Nanobody design against a DUF4326 domain-containing protein

The target is a DUF4326 domain-containing protein from Actinomycetes.

Target sequence: MMAKRIQMSRQHPWRADNPDAVRVDRNTKWGNPFRVGVNAFNRANAVDQFREMVMRPGRSFGGFREQVRTDLAGRDLACWCPLDQPRHADVLLEIANS

The site combines helical residues, including Q49, F50, E52, M53, S60, F61, F64 and Q67, with loop residues such as P33, F34, V38 to F41 and R56. All structures and binding outcomes here are computed, and none has been tested by experiment.

Starting nanobody: QVQLVESGGGLVQPGGSLRLSCAASGSIYEVVFSGWYRQAPGEQRESVASMNFDGRAYYADSVKGRFTISRDNAKNTVALQMNSLKPEDTAVYYCHAIFLEDGRFVEYWGQGTQVTVSS

In silico complex, binder last:
């Protein structure tokens, strides 16, 4: 089955329903360092910048991609964003499961 | 380990210019983001200017057209050219950078440098 994004919620115990999901929000090491109003124009741009950065060839980001594959392959990824909007977790899913 | 050291602050008259510099030292890592924040007495720290891994720059509205961020990857430095300075620019300016270290995004801050704009 294909790994997916899980939307975190204060109204529903998302962790109980998804006990194996890994948090990738900005309070974790997997967070997107591009923030709207600081170094990104909007959410889509923050995600695009994340993708462009982590897909760069070379040892530094190659090592990052390998860590993503090692730790996140097959895992559902949890963040606060709505499921119908682009998020960096989509980029992490692509790297982890390709 | 990375250490950030700012320089170039000081006292300047309104309308004057200053150039801040921030040197990164220690182990060389891939820079993700570098930039400048400032904090005036009694206020929250605010972003002034930043530059991403690909050289794209972003500016607070209050400084657009007056401040220019630049980066020299060979020297591991980021600079802030501040022109047409106003008393409202008076603050401690902090260098900020994020590096990719061993598969993790790691954040560093400098100690801060005072900029005072006063007659």
């Amino acid at each position: 089955m294909m790994a997916k994004r899980i939307q975190m919620s204060r109204q529903h115990p998302w962790r109980a329903d998804n006990p194996d999901a890994v948090r990738v929000d900005r309070n974790t090491k997997w967070g997107n360092p591009f923030r709207v109003g600081v170094n990104a124009f909007n959410r889509a741009n923050a995600v695009d910048q994340f993708r462009e950065m982590v897909m760069r060839p070379g040892r530094s980001f190659g090592g990052f991609r390998e860590q993503v594959r090692t730790d996140l392959a097959g895992r559902d990824l949890a963040c606060w964003c709505p499921l119908d909007q682009p998020r960096h977790a989509d980029v992490l899913l692509e790297i982890a499961n390709s | 380990q990375v250490q950030l050291v700012e320089s170039g602050g000081g006292l300047v008259q309104p309308g004057g210019s200053l150039r801040l510099s921030c040197a990164a030292s220690g182990s060389i890592y891939e820079v993700v983001f570098s930039g400048w924040y400032r904090q005036a007495p009694g206020e929250q720290r605010e972003s002034v200017a930043s530059m991403n891994f690909d050289g794209r720059a972003y500016y607070a509205d209050s400084v657009k057209g007056r401040f220019t961020i630049s980066r020299d990857n060979a020297k591991n430095t980021v600079a802030l050219q501040m022109n047409s300075l106003k008393p409202e620019d008076t603050a401690v300016y902090y260098c900020h950078a994020i590096f990719l270290e061993d598969g993790r995004f790691v954040e560093y801050w400098g100690q801060g440098t005072q900029v005072t704009v006063s007659s």

Numbering is sequential along each chain and follows no antibody scheme. Each round alters the reference, the best design so far, which is initially the starting nanobody.

1. The binder changes S to A at position 34 (CDR1) and F to L at position 53 (CDR2). S34 has no steady contact, while F53 rests against target F34, E52, M53 and R56. The complex is predicted to form far less readily. No reliable pose emerges. Losing the ring may matter, but this round cannot separate the changes.

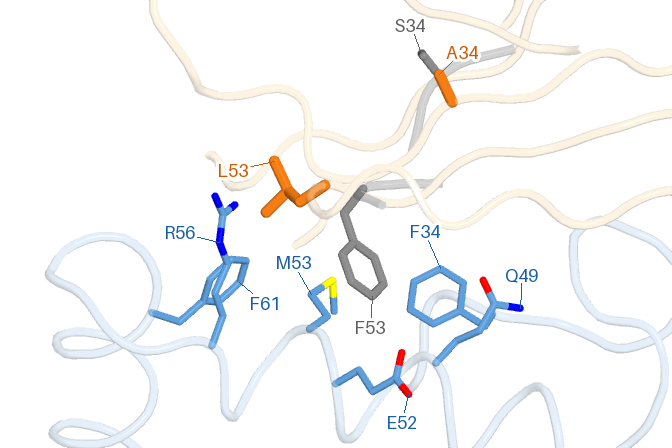
Binder F53L and S34A near target F34, E52, M53 and R56, with old side chains gray, new ones orange and target residues blue. These views use one predicted model apiece and draw its polar contacts as dashes; the text follows the consensus of the predictions, so the two can differ.

2. The changes are E to Y at position 30 (CDR1) and S to M at position 50 (CDR2). Binder E30 forms a salt bridge with target R56 and touches F61; binder S50 lacks a steady partner. The modelled hold is looser than the reference's. The pose is uncertain, and either larger side chain could be responsible.

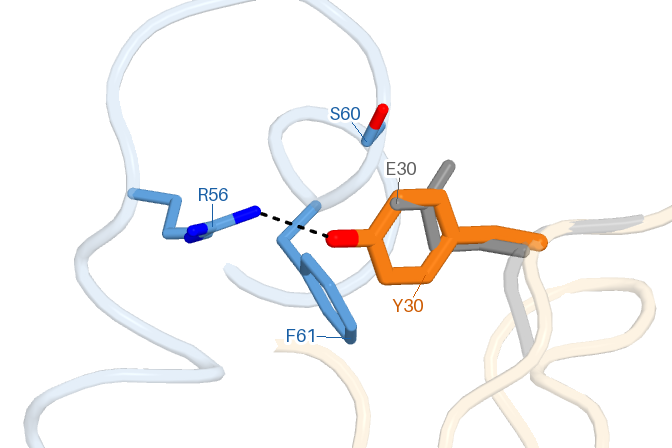
Binder E30Y near target R56, S60 and F61.

3. L changes to I at position 100 (CDR3), which lies against target S60 and F61. One would expect this variant to bind more tightly, and it becomes the reference. I100 keeps both partners, while binder S47 gains target V38 and binder Y58 gains V38 and A40. The branch nearer the backbone may seat the loop better.

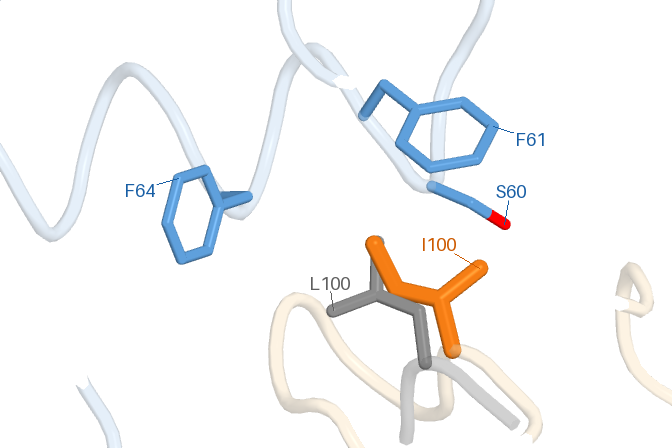
Binder L100I near target S60, F61 and F64.

4. F changes to V at position 53, where the ring meets target F34, E52, M53 and R56. With valine in place, the binder is predicted to underperform the reference. V53 reaches only target E52, and the pose shifts, moving binder V32 from target P33 toward R56 and F61. Valine seems too small to span this surface.

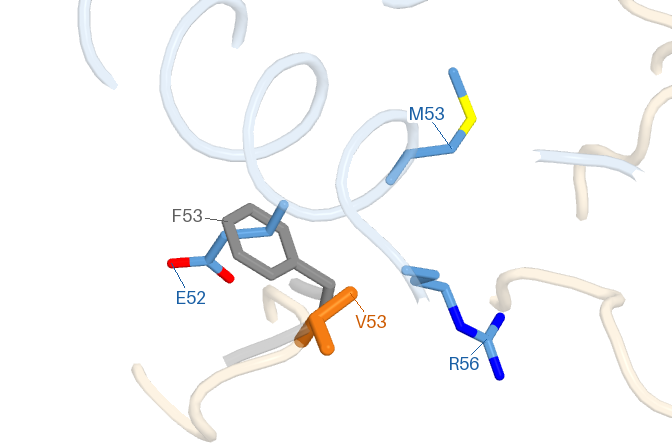
Binder F53V near target E52, M53 and R56, with the old binder laid onto the new pose.

5. E changes to V at position 30, which now only grazes target S60 and F61. The complex is predicted to form less readily. V30 settles against both, but binder I100 loses target S60 and binder D102 loses its backbone hydrogen bond to target Q67. The local gain may come at CDR3's expense.

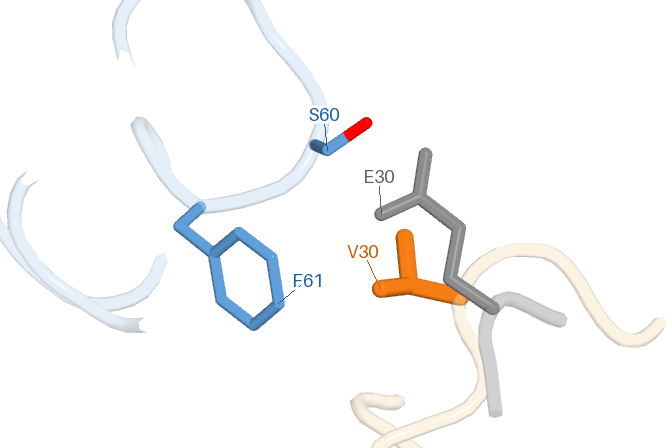
Binder E30V near target S60 and F61.

6. The changes are Y to N at position 58 (CDR2) and D to Q at position 102 (CDR3). Binder Y58 covers target V38 to F41 and hydrogen bonds to Q49 and the N39 backbone; the backbone of binder D102 bonds to target Q67. The predicted hold is far looser. No dependable pose remains. The lost ring is a plausible cause, though it is not isolated here.

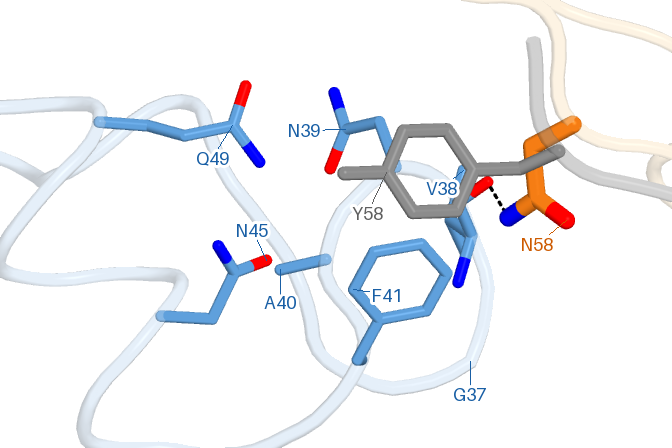
Binder Y58N near target V38, N39, A40, F41 and Q49.

7. The changes are E to D at position 30, which brushes target S60 and F61, and F to E at position 53, which meets target F34, E52, M53 and R56. One would expect far weaker binding. The variant finds no convincing pose. A carboxylate beside target E52 and nonpolar side chains is probably unfavorable, although D30 may contribute.

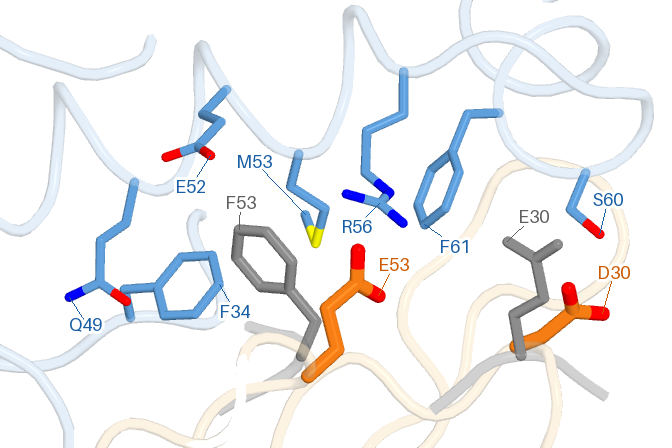
Binder F53E and E30D near target F34, E52, M53, R56 and F61, with the variant laid onto the earlier pose.

8. The changes are F to L at position 53, against target F34, E52, M53 and R56, and I back to L at position 100, against target S60 and F61. The binder is predicted to underperform the reference. The pose shifts: L100 adds target F64, but L53 keeps only target E52, gaining a backbone hydrogen bond to it. The shrunken contact echoes valine and suggests a need for the ring.

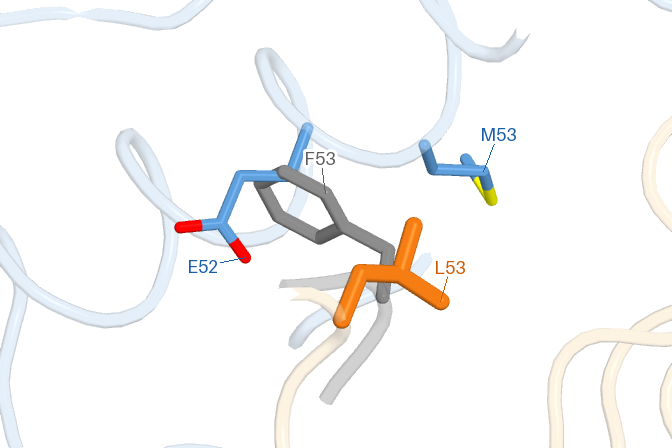
Binder F53L near target E52 and M53, with the old binder laid onto the new pose.

9. The changes are S to R at position 50 and R to G at position 56 (CDR2). Binder S50 now hydrogen bonds to the target V38 backbone; binder R56 has no steady contact. The complex is predicted to form less readily. R50 leans on target Q49, G56 finds no partner, and the pose moves. Arginine's bulk or glycine's flexibility could be the cause.

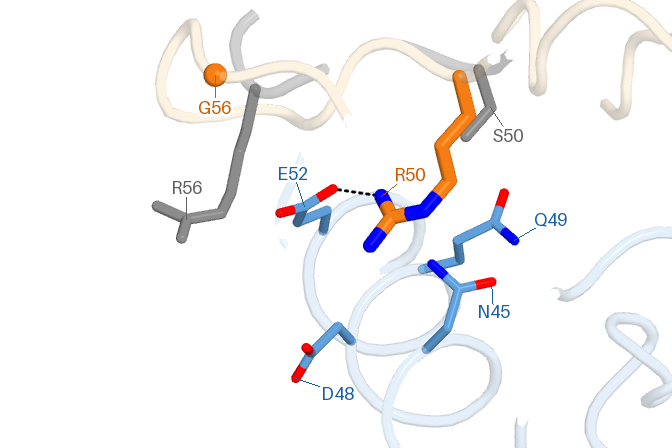
Binder S50R and R56G near target N45, D48, Q49 and E52, with the old binder laid onto the new pose.

10. Y changes to E at position 58, which lies along target V38 to F41 and hydrogen bonds to N39 and Q49. This leaves the modelled hold far looser. No reliable pose is found. Like asparagine, glutamate can hydrogen bond but offers no flat ring, which this loop appears to need.

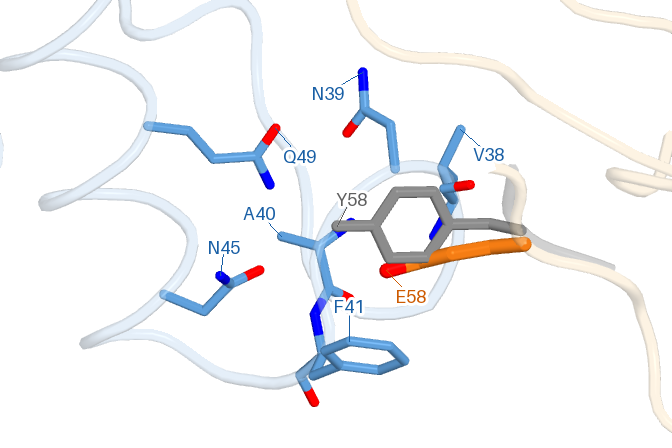
Binder Y58E near target V38 to F41 and Q49, with the variant laid onto the earlier pose.

11. R changes to I at position 56, which has no steady target partner. One would expect weaker binding than with the reference. I56 also makes no lasting contact. Binder E107 gains a salt bridge to target R35, while binder N52 loses target F34 and N39. The effect looks indirect, and local contacts do not explain it.

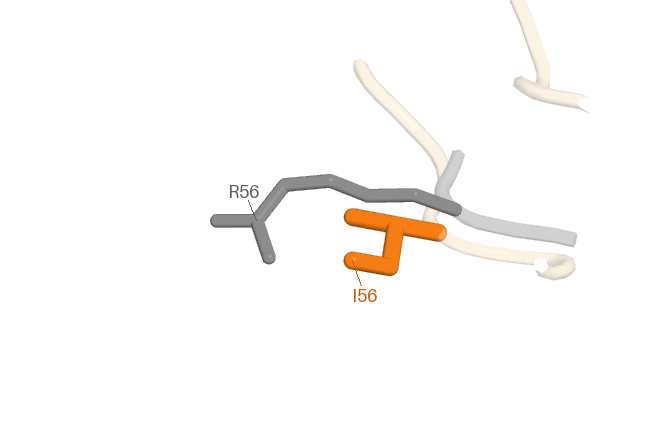
Binder R56I, with the old binder laid onto the new pose and no target residue close enough to draw.

12. N changes to Y at position 52 (CDR2), which touches target F34 and hydrogen bonds to Q49 and the N39 backbone. With tyrosine in place, the binder is predicted to fall far short of the reference. Its placement becomes uncertain. The ring is probably too bulky for a space suited to a small amide.

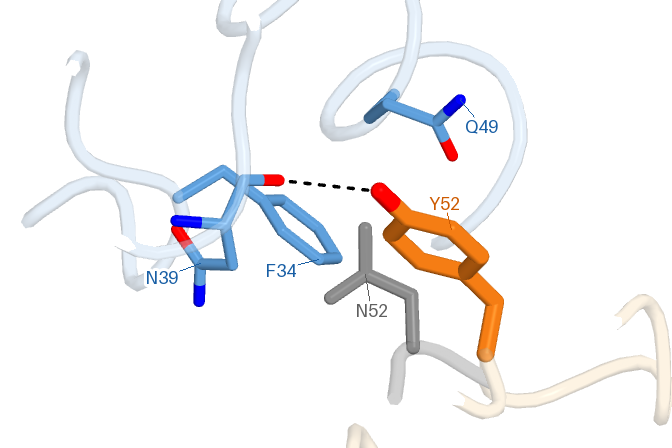
Binder N52Y near target F34, N39 and Q49.

13. R changes to W at position 104 (CDR3), which only skims target Q67. The complex is predicted to form about as readily, so the reference stands. W104 rests on Q67, but binder D102 loses its bond to that residue and binder Y58 loses target V38. Gains and losses may cancel.

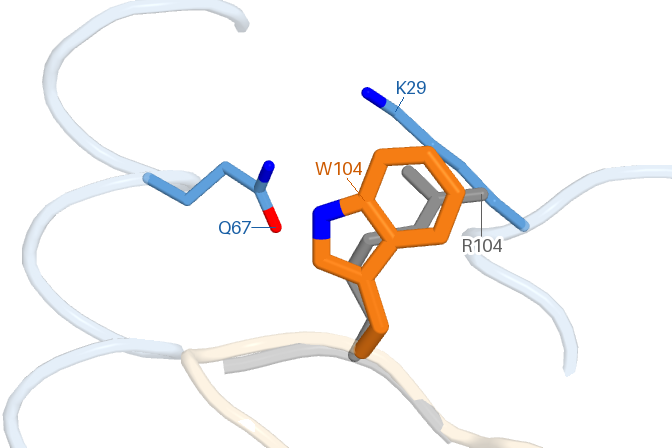
Binder R104W near target K29 and Q67.

14. F changes to A at position 33 (CDR1), which presses on target N39. The predicted hold is tighter, and this variant becomes the reference. A33 hardly reaches N39, but binder N52 gains packing and another hydrogen bond there, while binder S50 and Y58 lose some contacts with the same loop. Removing the ring may relieve crowding.

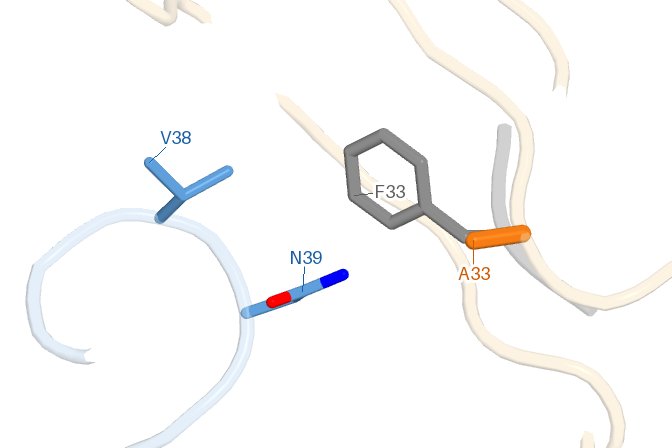
Binder F33A near target V38 and N39.

15. D changes to W at position 54 (CDR2), whose negative charge lies close to target E52. One would expect far weaker binding. W54 contacts target E52 and M53, but binder N52 loses its packing and hydrogen bonds with target N39. The bulk probably displaces CDR2, outweighing any relief from charge repulsion.

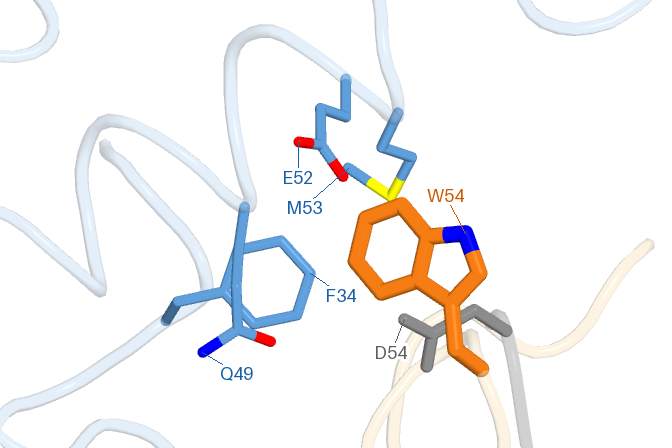
Binder D54W near target F34, Q49, E52 and M53.

16. V changes to Y at position 32 (CDR1), which nestles against target P33, F34 and M53. The binder is predicted to underperform the reference by a wide margin. Y32 keeps F34 and M53 but loses P33, the pose shifts, and binder N52 loses a hydrogen bond to target N39. This hydrophobic spot seems too tight for tyrosine.

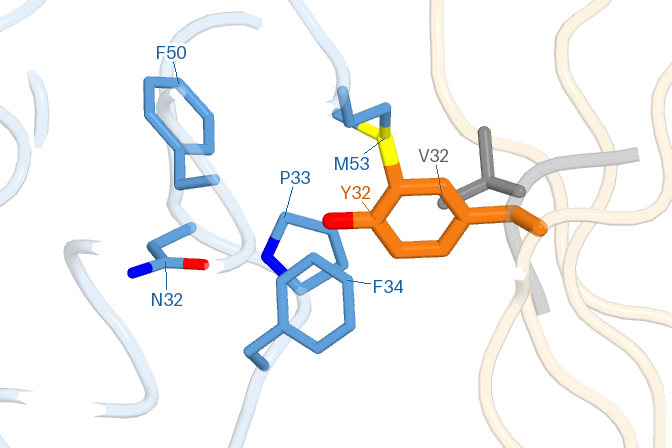
Binder V32Y near target P33, F34 and M53.

17. The changes are D to A at position 54, near the like charge of target E52, and G to N at position 103 (CDR3), which grazes target G63, F64 and Q67. The complex is predicted to form more readily, and both changes enter the reference. A54 scarcely touches E52. N103 fits against all three of its neighbors and hydrogen bonds to Q67 and the F64 backbone, although binder N52 loses target F34 and N39. Reduced repulsion, the new bonds or both may account for the gain.

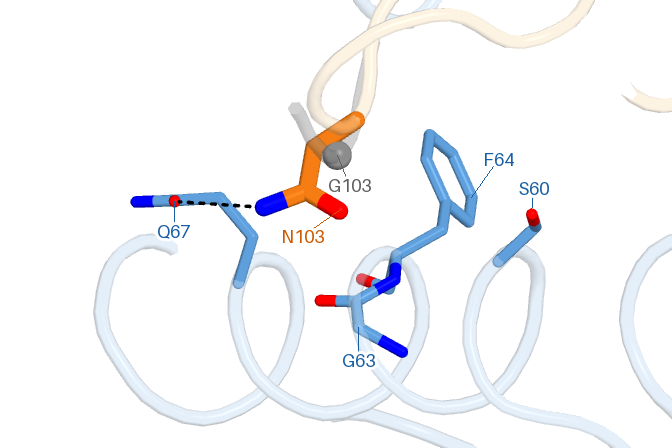
Binder G103N near target G63, F64 and Q67.

18. F changes to I at position 105 (CDR3), which sits among target P33, F50, M53 and F64. This leaves the modelled hold looser. I105 retains only P33 and F64, and binder N103 loses target F64. Binder E30 gains hydrogen bonds to the backbone of target R59 and S60, but these apparently cannot offset a less well filled hydrophobic patch.

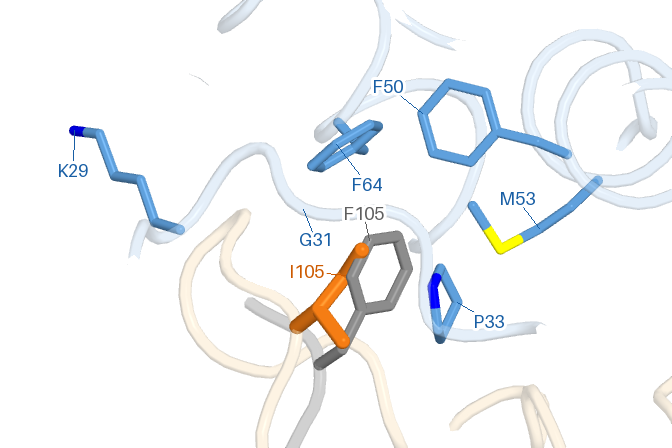
Binder F105I near target P33, F50, M53 and F64.

The best design comes from round 17 and carries F33A, D54A, L100I and G103N. Its interface is modelled with confidence, and it is predicted to bind far better than the starting nanobody.

Final sequence: QVQLVESGGGLVQPGGSLRLSCAASGSIYEVVASGWYRQAPGEQRESVASMNFAGRAYYADSVKGRFTISRDNAKNTVALQMNSLKPEDTAVYYCHAIFIEDNRFVEYWGQGTQVTVSS

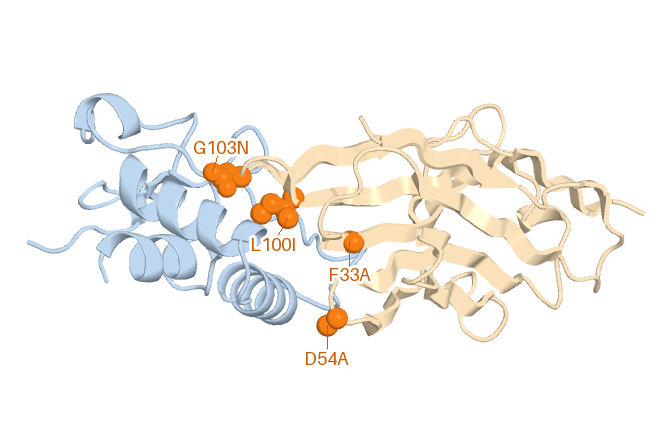
The final complex, with the target pale blue, the binder pale orange and side chains that differ from the start as orange spheres.

The predictions favor three aromatic anchors on the binder: F53 across target F34, E52, M53 and R56; Y58 along target N39 to F41, hydrogen bonding to Q49; and F105 among target P33, F50, M53 and F64. Beside them they favor compact, branched side chains, with binder V32 against target P33, F34 and M53, and binder I100 against target S60, F61 and F64.

Polar contacts in the preferred design come from binder N52 bonding to target Q49, binder N103 bonding to target F64 and Q67, and binder R56 pairing with target E52, a salt bridge present in only some models. Alanine is favored at binder position 33. A small neutral residue also appears suitable at 54, though its benefit is not separated from that of N103. Binder position 104 tolerates tryptophan without gain.

The predictions argue against shrinking the aromatic anchors or making 53 or 58 acidic, against large rings at binder positions 32, 33, 52 and 54, and against trading binder E30 or R56 for a branched hydrophobic residue.